# Mutations in a minibinder against the toxin ParE

The binder covers a surface of the bacterial toxin ParE where a largely hydrophobic helix face lies beside strands bearing aromatic side chains, with basic residues around the rim. The binder itself is a helical protein of 75 residues. All structures and effects on binding described here are computed, not measured.

Target sequence: MFELVFSAKINKDILLSINYIKDMLKAARAAENHAAELKKQYNKLKENPLIRPLVRNKYLAAKGLRFIKVKNYILIYKVDEKAKKVFLYRFMYGRRDWLNILTNELSRE

Starting binder: DLSDLSPDERAWLIQLAVVLLRESPLSPEQARMIRRDAARQYRRARREEGVTVRDLFGDSADAAFLRGVLREVPP

The predicted pose of the binder on its target:
Amino acid sequence: MFELVFSAKINKDILLSINYIKDMLKAARAAENHAAELKKQYNKLKENPLIRPLVRNKYLAAKGLRFIKVKNYILIYKVDEKAKKVFLYRFMYGRRDWLNILTNELSRE
Amino acid sequence: DLSDLSPDERAWLIQLAVVLLRESPLSPEQARMIRRDAARQYRRARREEGVTVRDLFGDSADAAFLRGVLREVPP
């Protein structure tokens, strides 16, 4: 099984999403369902992170980035097969142009 | 408390609210609360940060949905 490694940025993405739904929107069941759906994706990544496609942007694909679509959200990650690690980068809204948004973020780093 | 949100974090919350309203089973009371909060957060983002519906959602069905929410929920 692969070990999941969460970036600081995805930790903030996830934590903010759960806390907003639970605490600000007072929607505890929706927050539980949101967290449970994410856990299902974590378990799939631990078992077989390579079945999901590389992103269709050449620059990002060259960096090894892959994604999982969850409703209108996306989880963005890459795999180190030798280390048996999955590096989770972002959890974000899946706009039609999300590849361009992500490319711009990474090019500033 | 989310009082010190960056513009990107506020955008994320508006996006979350719209996705919940469209994709999640919600009670009528929860849907009303979430509509109200989405409108409030968007109007603040528009006023303070210059963010538009297109900036958040492009030309998607989610964009049309938020515009509907803004018409239903007064400023």
């Amino acid at each position: 099984m692969f070990e999941l490694v969460f970036s600081a940025k995805i930790n903030k993405d996830i934590l903010l999403s759960i806390n907003y739904i639970k605490d600000m929107l007072k929607a505890a069941r929706a927050a539980e369902n949101h967290a449970a759906e994410l856990k299902k994706q974590y378990n799939k990544l631990k078992e077989n992170p390579l079945i999901r496609p590389l992103v269709r942007n050449k620059y990002l694909a060259a960096k090894g980035l892959r994604f999982i679509k969850v409703k209108n959200y996306i989880l963005i990650y890459k795999v180190d097969e030798k280390a048996k690690k999955v590096f989770l980068y972002r959890f974000m809204y899946g706009r039609r142009d999300w590849l361009n948004i992500l490319t711009n973020e990474l090019s500033r780093e | 408390d989310l009082s010190d949100l960056s513009p990107d974090e506020r955008a994320w919350l508006i996006q979350l609210a719209v996705v919940l309203l469209r994709e999640s089973p919600l009670s009528p009371e929860q849907a009303r609360m979430i509509r109200r909060d989405a409108a409030r957060q968007y109007r603040r983002a528009r006023r303070e940060e210059g963010v538009t519906v297109r900036d958040l959602f492009g030309d998607s069905a989610d964009a049309a949905f938020l515009r509907g929410v803004l018409r239903e929920v007064p400023p």

The binder's first helix makes most of the contacts. Its Trp12 lies against target Leu16, Ser17, Tyr73, Phe91, Met92 and Tyr93 and hydrogen-bonds to the backbone of target Asp13. Binder Glu9 forms a salt bridge with target Lys12. From other helices, binder Asp37 hydrogen-bonds to target Tyr20, and binder Asp62 to target Asn72 and Tyr93.

Each design carries one binder mutation and is compared with its parent, the best design up to that point.

## Arginine 54 to glutamine

For the arginine 54 to glutamine design, we'd expect much weaker binding than the parent's. The arginine, in the third helix, only grazes target Arg95, and glutamine makes no lasting contact. Binder Asp37 also loses its packing against target Leu25, but these small changes do not explain so large a loss.

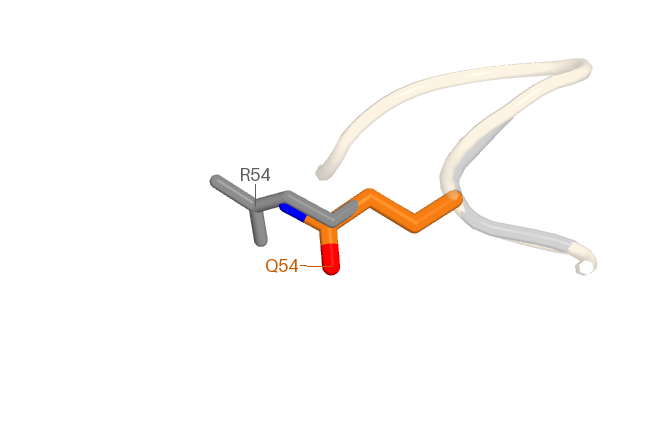
Arginine 54 to glutamine, with the old binder laid onto the new pose, the old side chain gray and the new one orange; target residues, otherwise blue, are too distant to be drawn. Only one of the repeated predictions is pictured each time, with dashes for its possible hydrogen bonds; the discussion ignores those that don't recur across predictions.

## Leucine 16 to valine

The model suggests that leucine 16 to valine raises affinity. In the first helix, the leucine rests on target Ser17, Tyr20 and Tyr73, whereas valine meets target Tyr20 and Ile21. Binder Ala17 now reaches target Tyr20, and binder Glu23 packs against target Lys71 and hydrogen-bonds to the backbone of target Asn72. The shorter side chain may let the helix settle closer. This design becomes the parent.

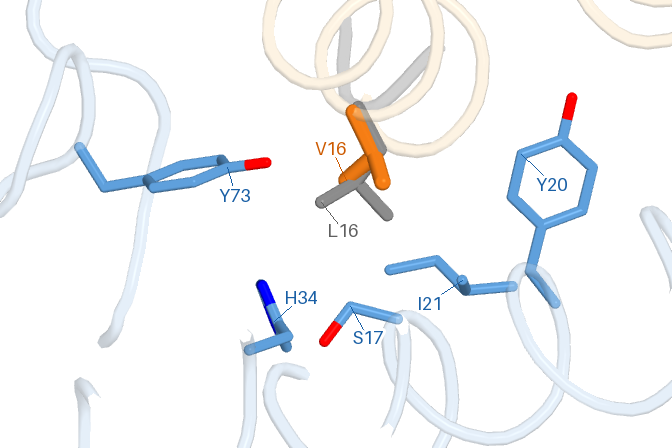
Leucine 16 to valine, with target Ser17, Tyr20, Ile21, His34 and Tyr73.

## Leucine 20 to tyrosine

The leucine 20 to tyrosine design is predicted to bind less tightly than the parent. This first-helix leucine sits against target Ile21, while tyrosine reaches target Leu25, Ala27 and Ala30 instead. Binder Glu23 loses its hold on target Lys71 and Asn72, suggesting that accommodating the ring disturbs the end of the helix.

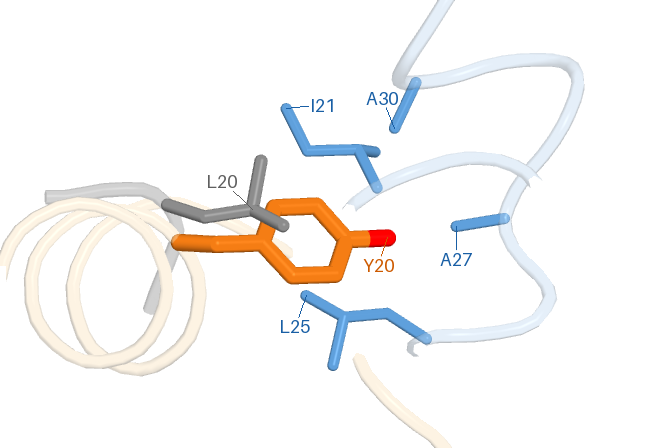
Leucine 20 to tyrosine, with target Ile21, Leu25, Ala27 and Ala30.

## Leucine 56 to tyrosine

Leucine 56 to tyrosine is a probable impairment, and a large one. The leucine, in the third helix, lightly brushes target Tyr93 and Arg95. With tyrosine, the binder cannot be placed reliably, so a poor fit for the larger ring is only a guess.

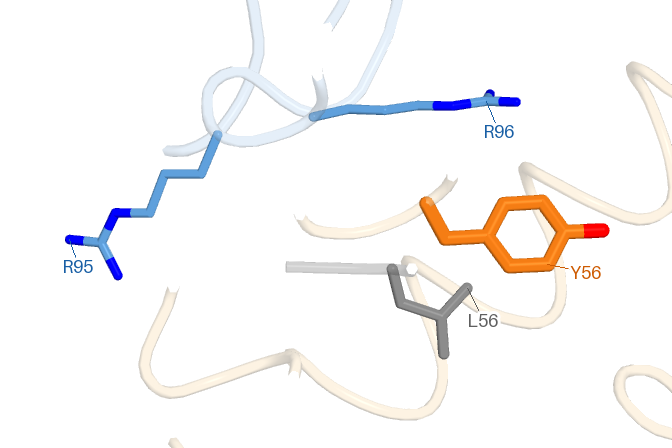
Leucine 56 to tyrosine, with target Arg95 and Arg96.

## Aspartate 62 to glutamate

With aspartate 62 to glutamate, predicted affinity drops sharply. From the fourth helix, aspartate hydrogen-bonds to target Asn72 and Tyr93 and lies against that tyrosine. Glutamate keeps the bond to target Asn72 and gains a salt bridge with target Arg95, but leaves the tyrosine. Binder Glu23 also loses contacts with target Lys71 and Asn72. The extra methylene seems to carry the carboxylate past a more valuable partner.

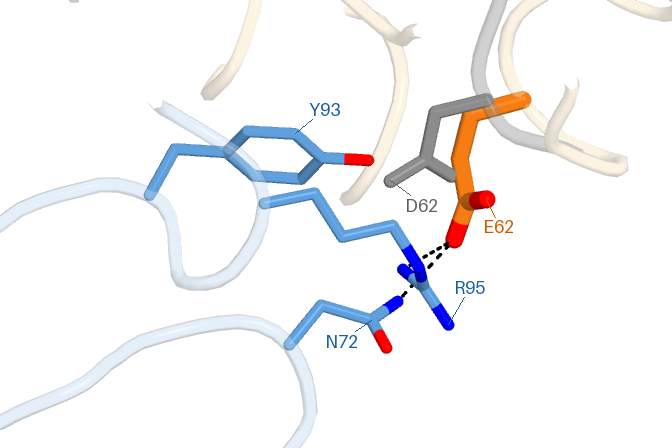
Aspartate 62 to glutamate, with target Asn72, Tyr93 and Arg95.

## Leucine 56 to methionine

If leucine 56 to methionine goes ahead, the parent is expected to remain by far the better binder. Methionine skims target Tyr93 and Arg96, where leucine skims Tyr93 and Arg95. Binder Gln30 gains a hydrogen bond to the backbone of target Lys26, but the binder's Ala17 and Glu23 lose the contacts that arrived with Val16. The more flexible side chain may support that arrangement less well.

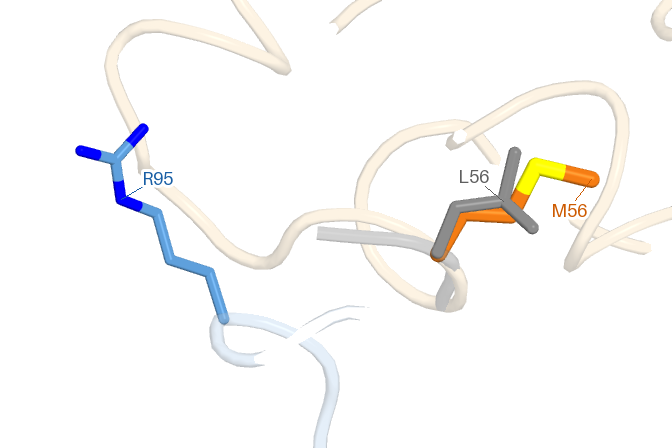
Leucine 56 to methionine, with target Arg95.

## Glutamine 15 to isoleucine

For glutamine 15 to isoleucine, we'd expect weaker binding than the parent's. Both side chains lie against target Tyr93 from the first helix, but with isoleucine, binder Trp12 loses that tyrosine and binder Ser60 hydrogen-bonds to it. The backbone bond from binder Asp55 moves from target Arg95 to Arg96, and binder Glu23 loses its bond to the target Asn72 backbone. Branching close to the helix may crowd the tyrosine away from the tryptophan.

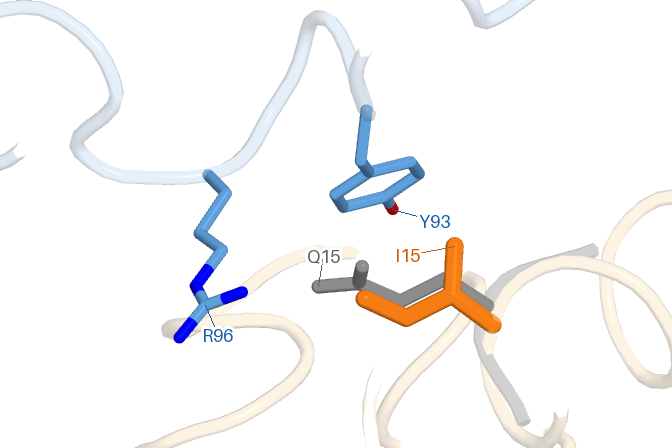
Glutamine 15 to isoleucine, with target Tyr93 and Arg96.

## Leucine 56 to valine

The model suggests that leucine 56 to valine lowers affinity. Valine trades light contact with target Tyr93 and Arg95 for light contact with target Arg96. Binder Leu20 and Gln30 gain contacts on the target helix, but binder Glu23 and Ser24 let go of target Lys71, and binder Arg22 approaches the like-charged target Arg95. Since aromatic, flexible and smaller replacements all do worse, leucine's particular shape probably helps organize the binder.

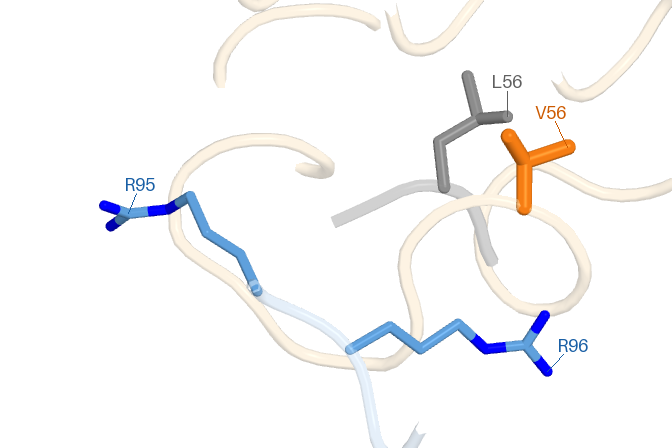
Leucine 56 to valine, with target Arg95 and Arg96.

## Leucine 5 to valine

The leucine 5 to valine design is computed to bind about as tightly as the parent. This loop leucine makes marginal contact with target Leu16, and valine makes no persistent contact, so there is apparently little to lose. The parent is retained.

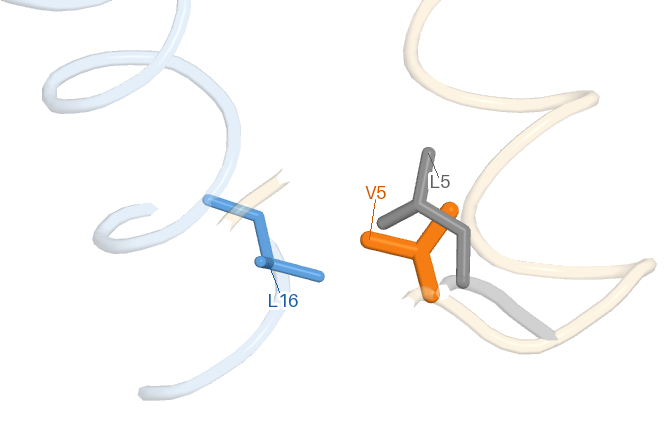
Leucine 5 to valine, with target Leu16.

## Leucine 26 to methionine

Leucine 26 to methionine is predicted to be a severe impairment. The loop leucine just reaches target Ala30, while methionine finds no stable partner. Hydrogen bonds disappear between binder Glu23 and target Asn72, and between binder Asp55 and target Arg95. These distant losses suggest an indirect effect on how the helices sit.

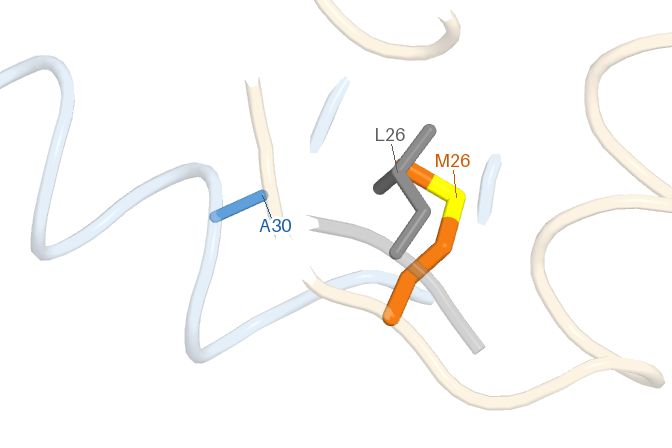
Leucine 26 to methionine, with target Ala30.

## Serine 60 to tryptophan

With serine 60 to tryptophan, modelled affinity falls steeply. The serine occupies a loop at the edge of target Tyr93, and the tryptophan design has no dependable bound structure. There may be too little room for an indole here.

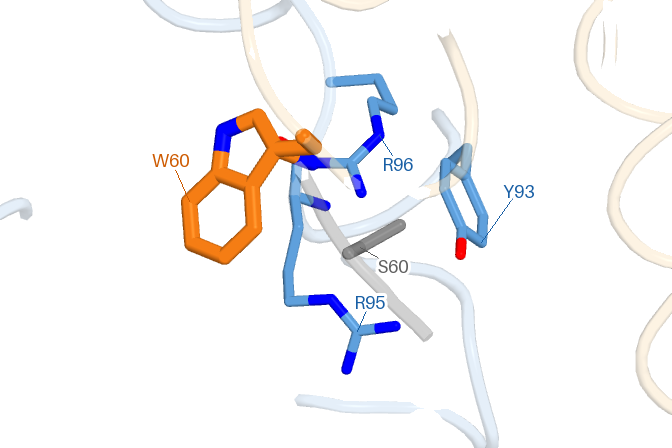
Serine 60 to tryptophan, with target Tyr93, Arg95 and Arg96.

## Glutamine 15 to tyrosine

If glutamine 15 to tyrosine is adopted, the parent is expected to be much the stronger binder. Glutamine rests on target Tyr93, but the new complex is too uncertain for contacts to be assigned. Together with the isoleucine result, this suggests that bulk is poorly tolerated here.

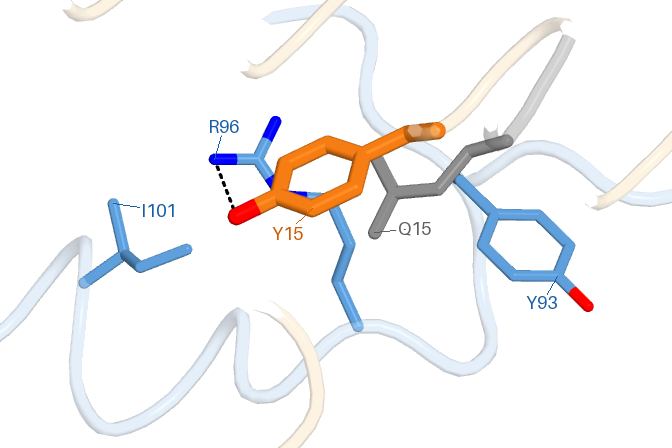
Glutamine 15 to tyrosine, with target Tyr93, Arg96 and Ile101.

## Glutamine 15 to serine

For glutamine 15 to serine, we'd expect stronger binding than the parent's. Serine still touches target Tyr93, and the binder shifts position. Binder Leu5 settles on target Leu16, and binder Asp8 forms a salt bridge with target Arg90, although it also nears the like-charged target Asp13. Binder Val16 loses target Ile21, and binder Glu23 loses contacts with target Lys71 and Asn72. A small side chain plausibly permits a fit that glutamine, isoleucine and tyrosine obstruct. This design becomes the parent, carrying both Ser15 and Val16.

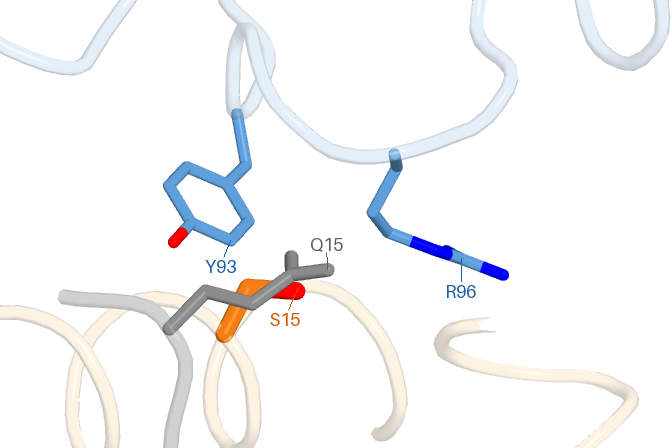
Glutamine 15 to serine, with target Tyr93 and Arg96.

## Arginine 22 to aspartate

The model suggests that arginine 22 to aspartate leaves affinity far lower. This first-helix arginine lies near target Arg95, so reversing its charge could in principle replace repulsion with attraction. Yet no credible bound arrangement emerges, and the contacts do not explain why.

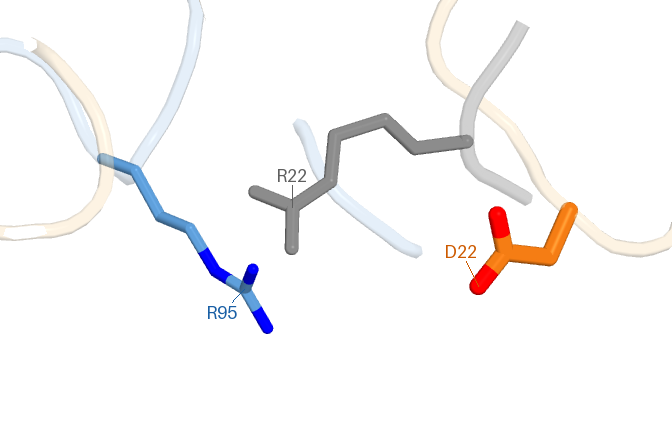
Arginine 22 to aspartate, laid onto the parent's pose, with target Arg95.

## Arginine 22 to phenylalanine

The arginine 22 to phenylalanine design is predicted to bind far less tightly than the parent. A neutral ring also removes the like charge beside target Arg95, and again the binder's placement is uncertain. Both results suggest that the arginine has another role, perhaps within the binder's own fold.

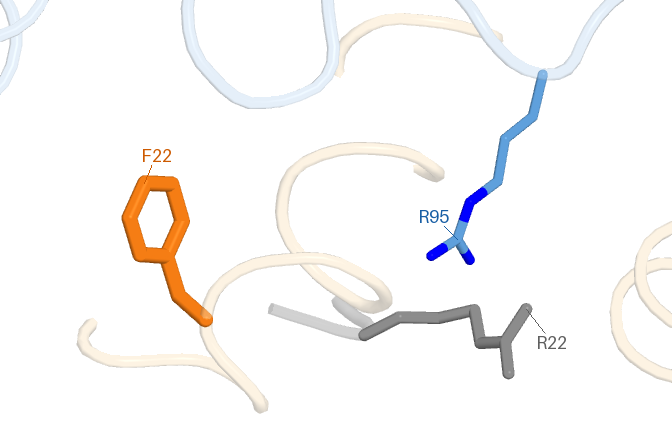
Arginine 22 to phenylalanine, laid onto the parent's pose, with target Arg95.

## Alanine 11 to serine

Alanine 11 to serine is a probable wash in predicted binding. Both small side chains only graze target Arg96 from the first helix, and the added hydroxyl appears to contribute nothing. The mutation is not carried forward.

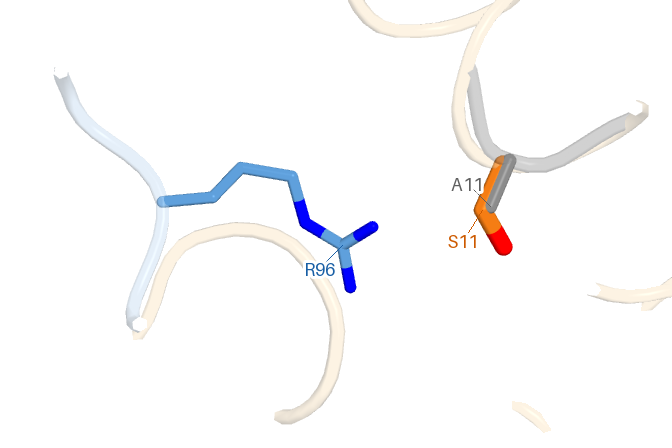
Alanine 11 to serine, with target Arg96.

## What ParE wants from a binder

The best design combines leucine 16 to valine with glutamine 15 to serine. It is predicted to bind far better than the starting binder, and its interface is modelled with confidence.

Final binder: DLSDLSPDERAWLISVAVVLLRESPLSPEQARMIRRDAARQYRRARREEGVTVRDLFGDSADAAFLRGVLREVPP

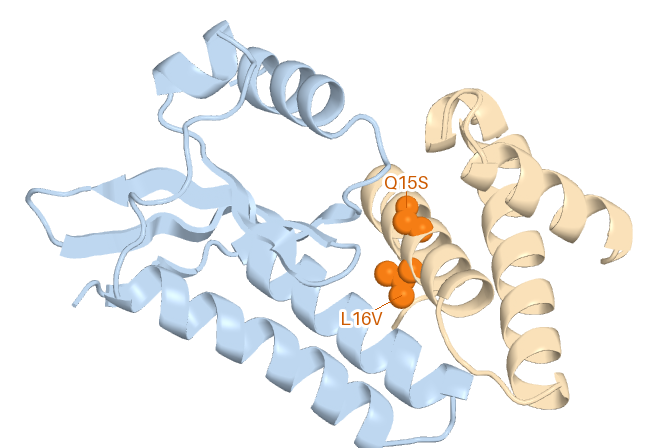
The whole final complex, with the target pale blue, the binder pale orange, and the changed side chains, binder Ser15 and Val16, as orange spheres.

The predictions favor a hydrophobic helix face spanning the target's helix and strands. Binder Trp12 bridges the two, while binder Leu13, Val16, Ala17 and Leu20 gather around target Tyr20, and binder Val19 and Phe57 cover target Tyr93. Acidic side chains supply polar anchors: binder Asp8 and Glu9 pair with target Arg90 and Lys12, and binder Asp37 and Asp62 hydrogen-bond to target Tyr20 and Tyr93, respectively. Of these binder positions, only 16, 20 and 62 are tested by mutation, so the importance of the others is inferred from contacts.

Both predicted gains come from smaller side chains on the binder's first helix, serine at 15 and valine at 16. The predictions also favor keeping leucine at binder position 20 and the short aspartate at 62, and avoiding large aromatics at 15, 20, 22, 56 and 60. They favor retaining binder Arg22, Leu26, Arg54 and Leu56 as well: although their contacts with the target look slight or even unfavorable, every replacement tried lowers predicted affinity.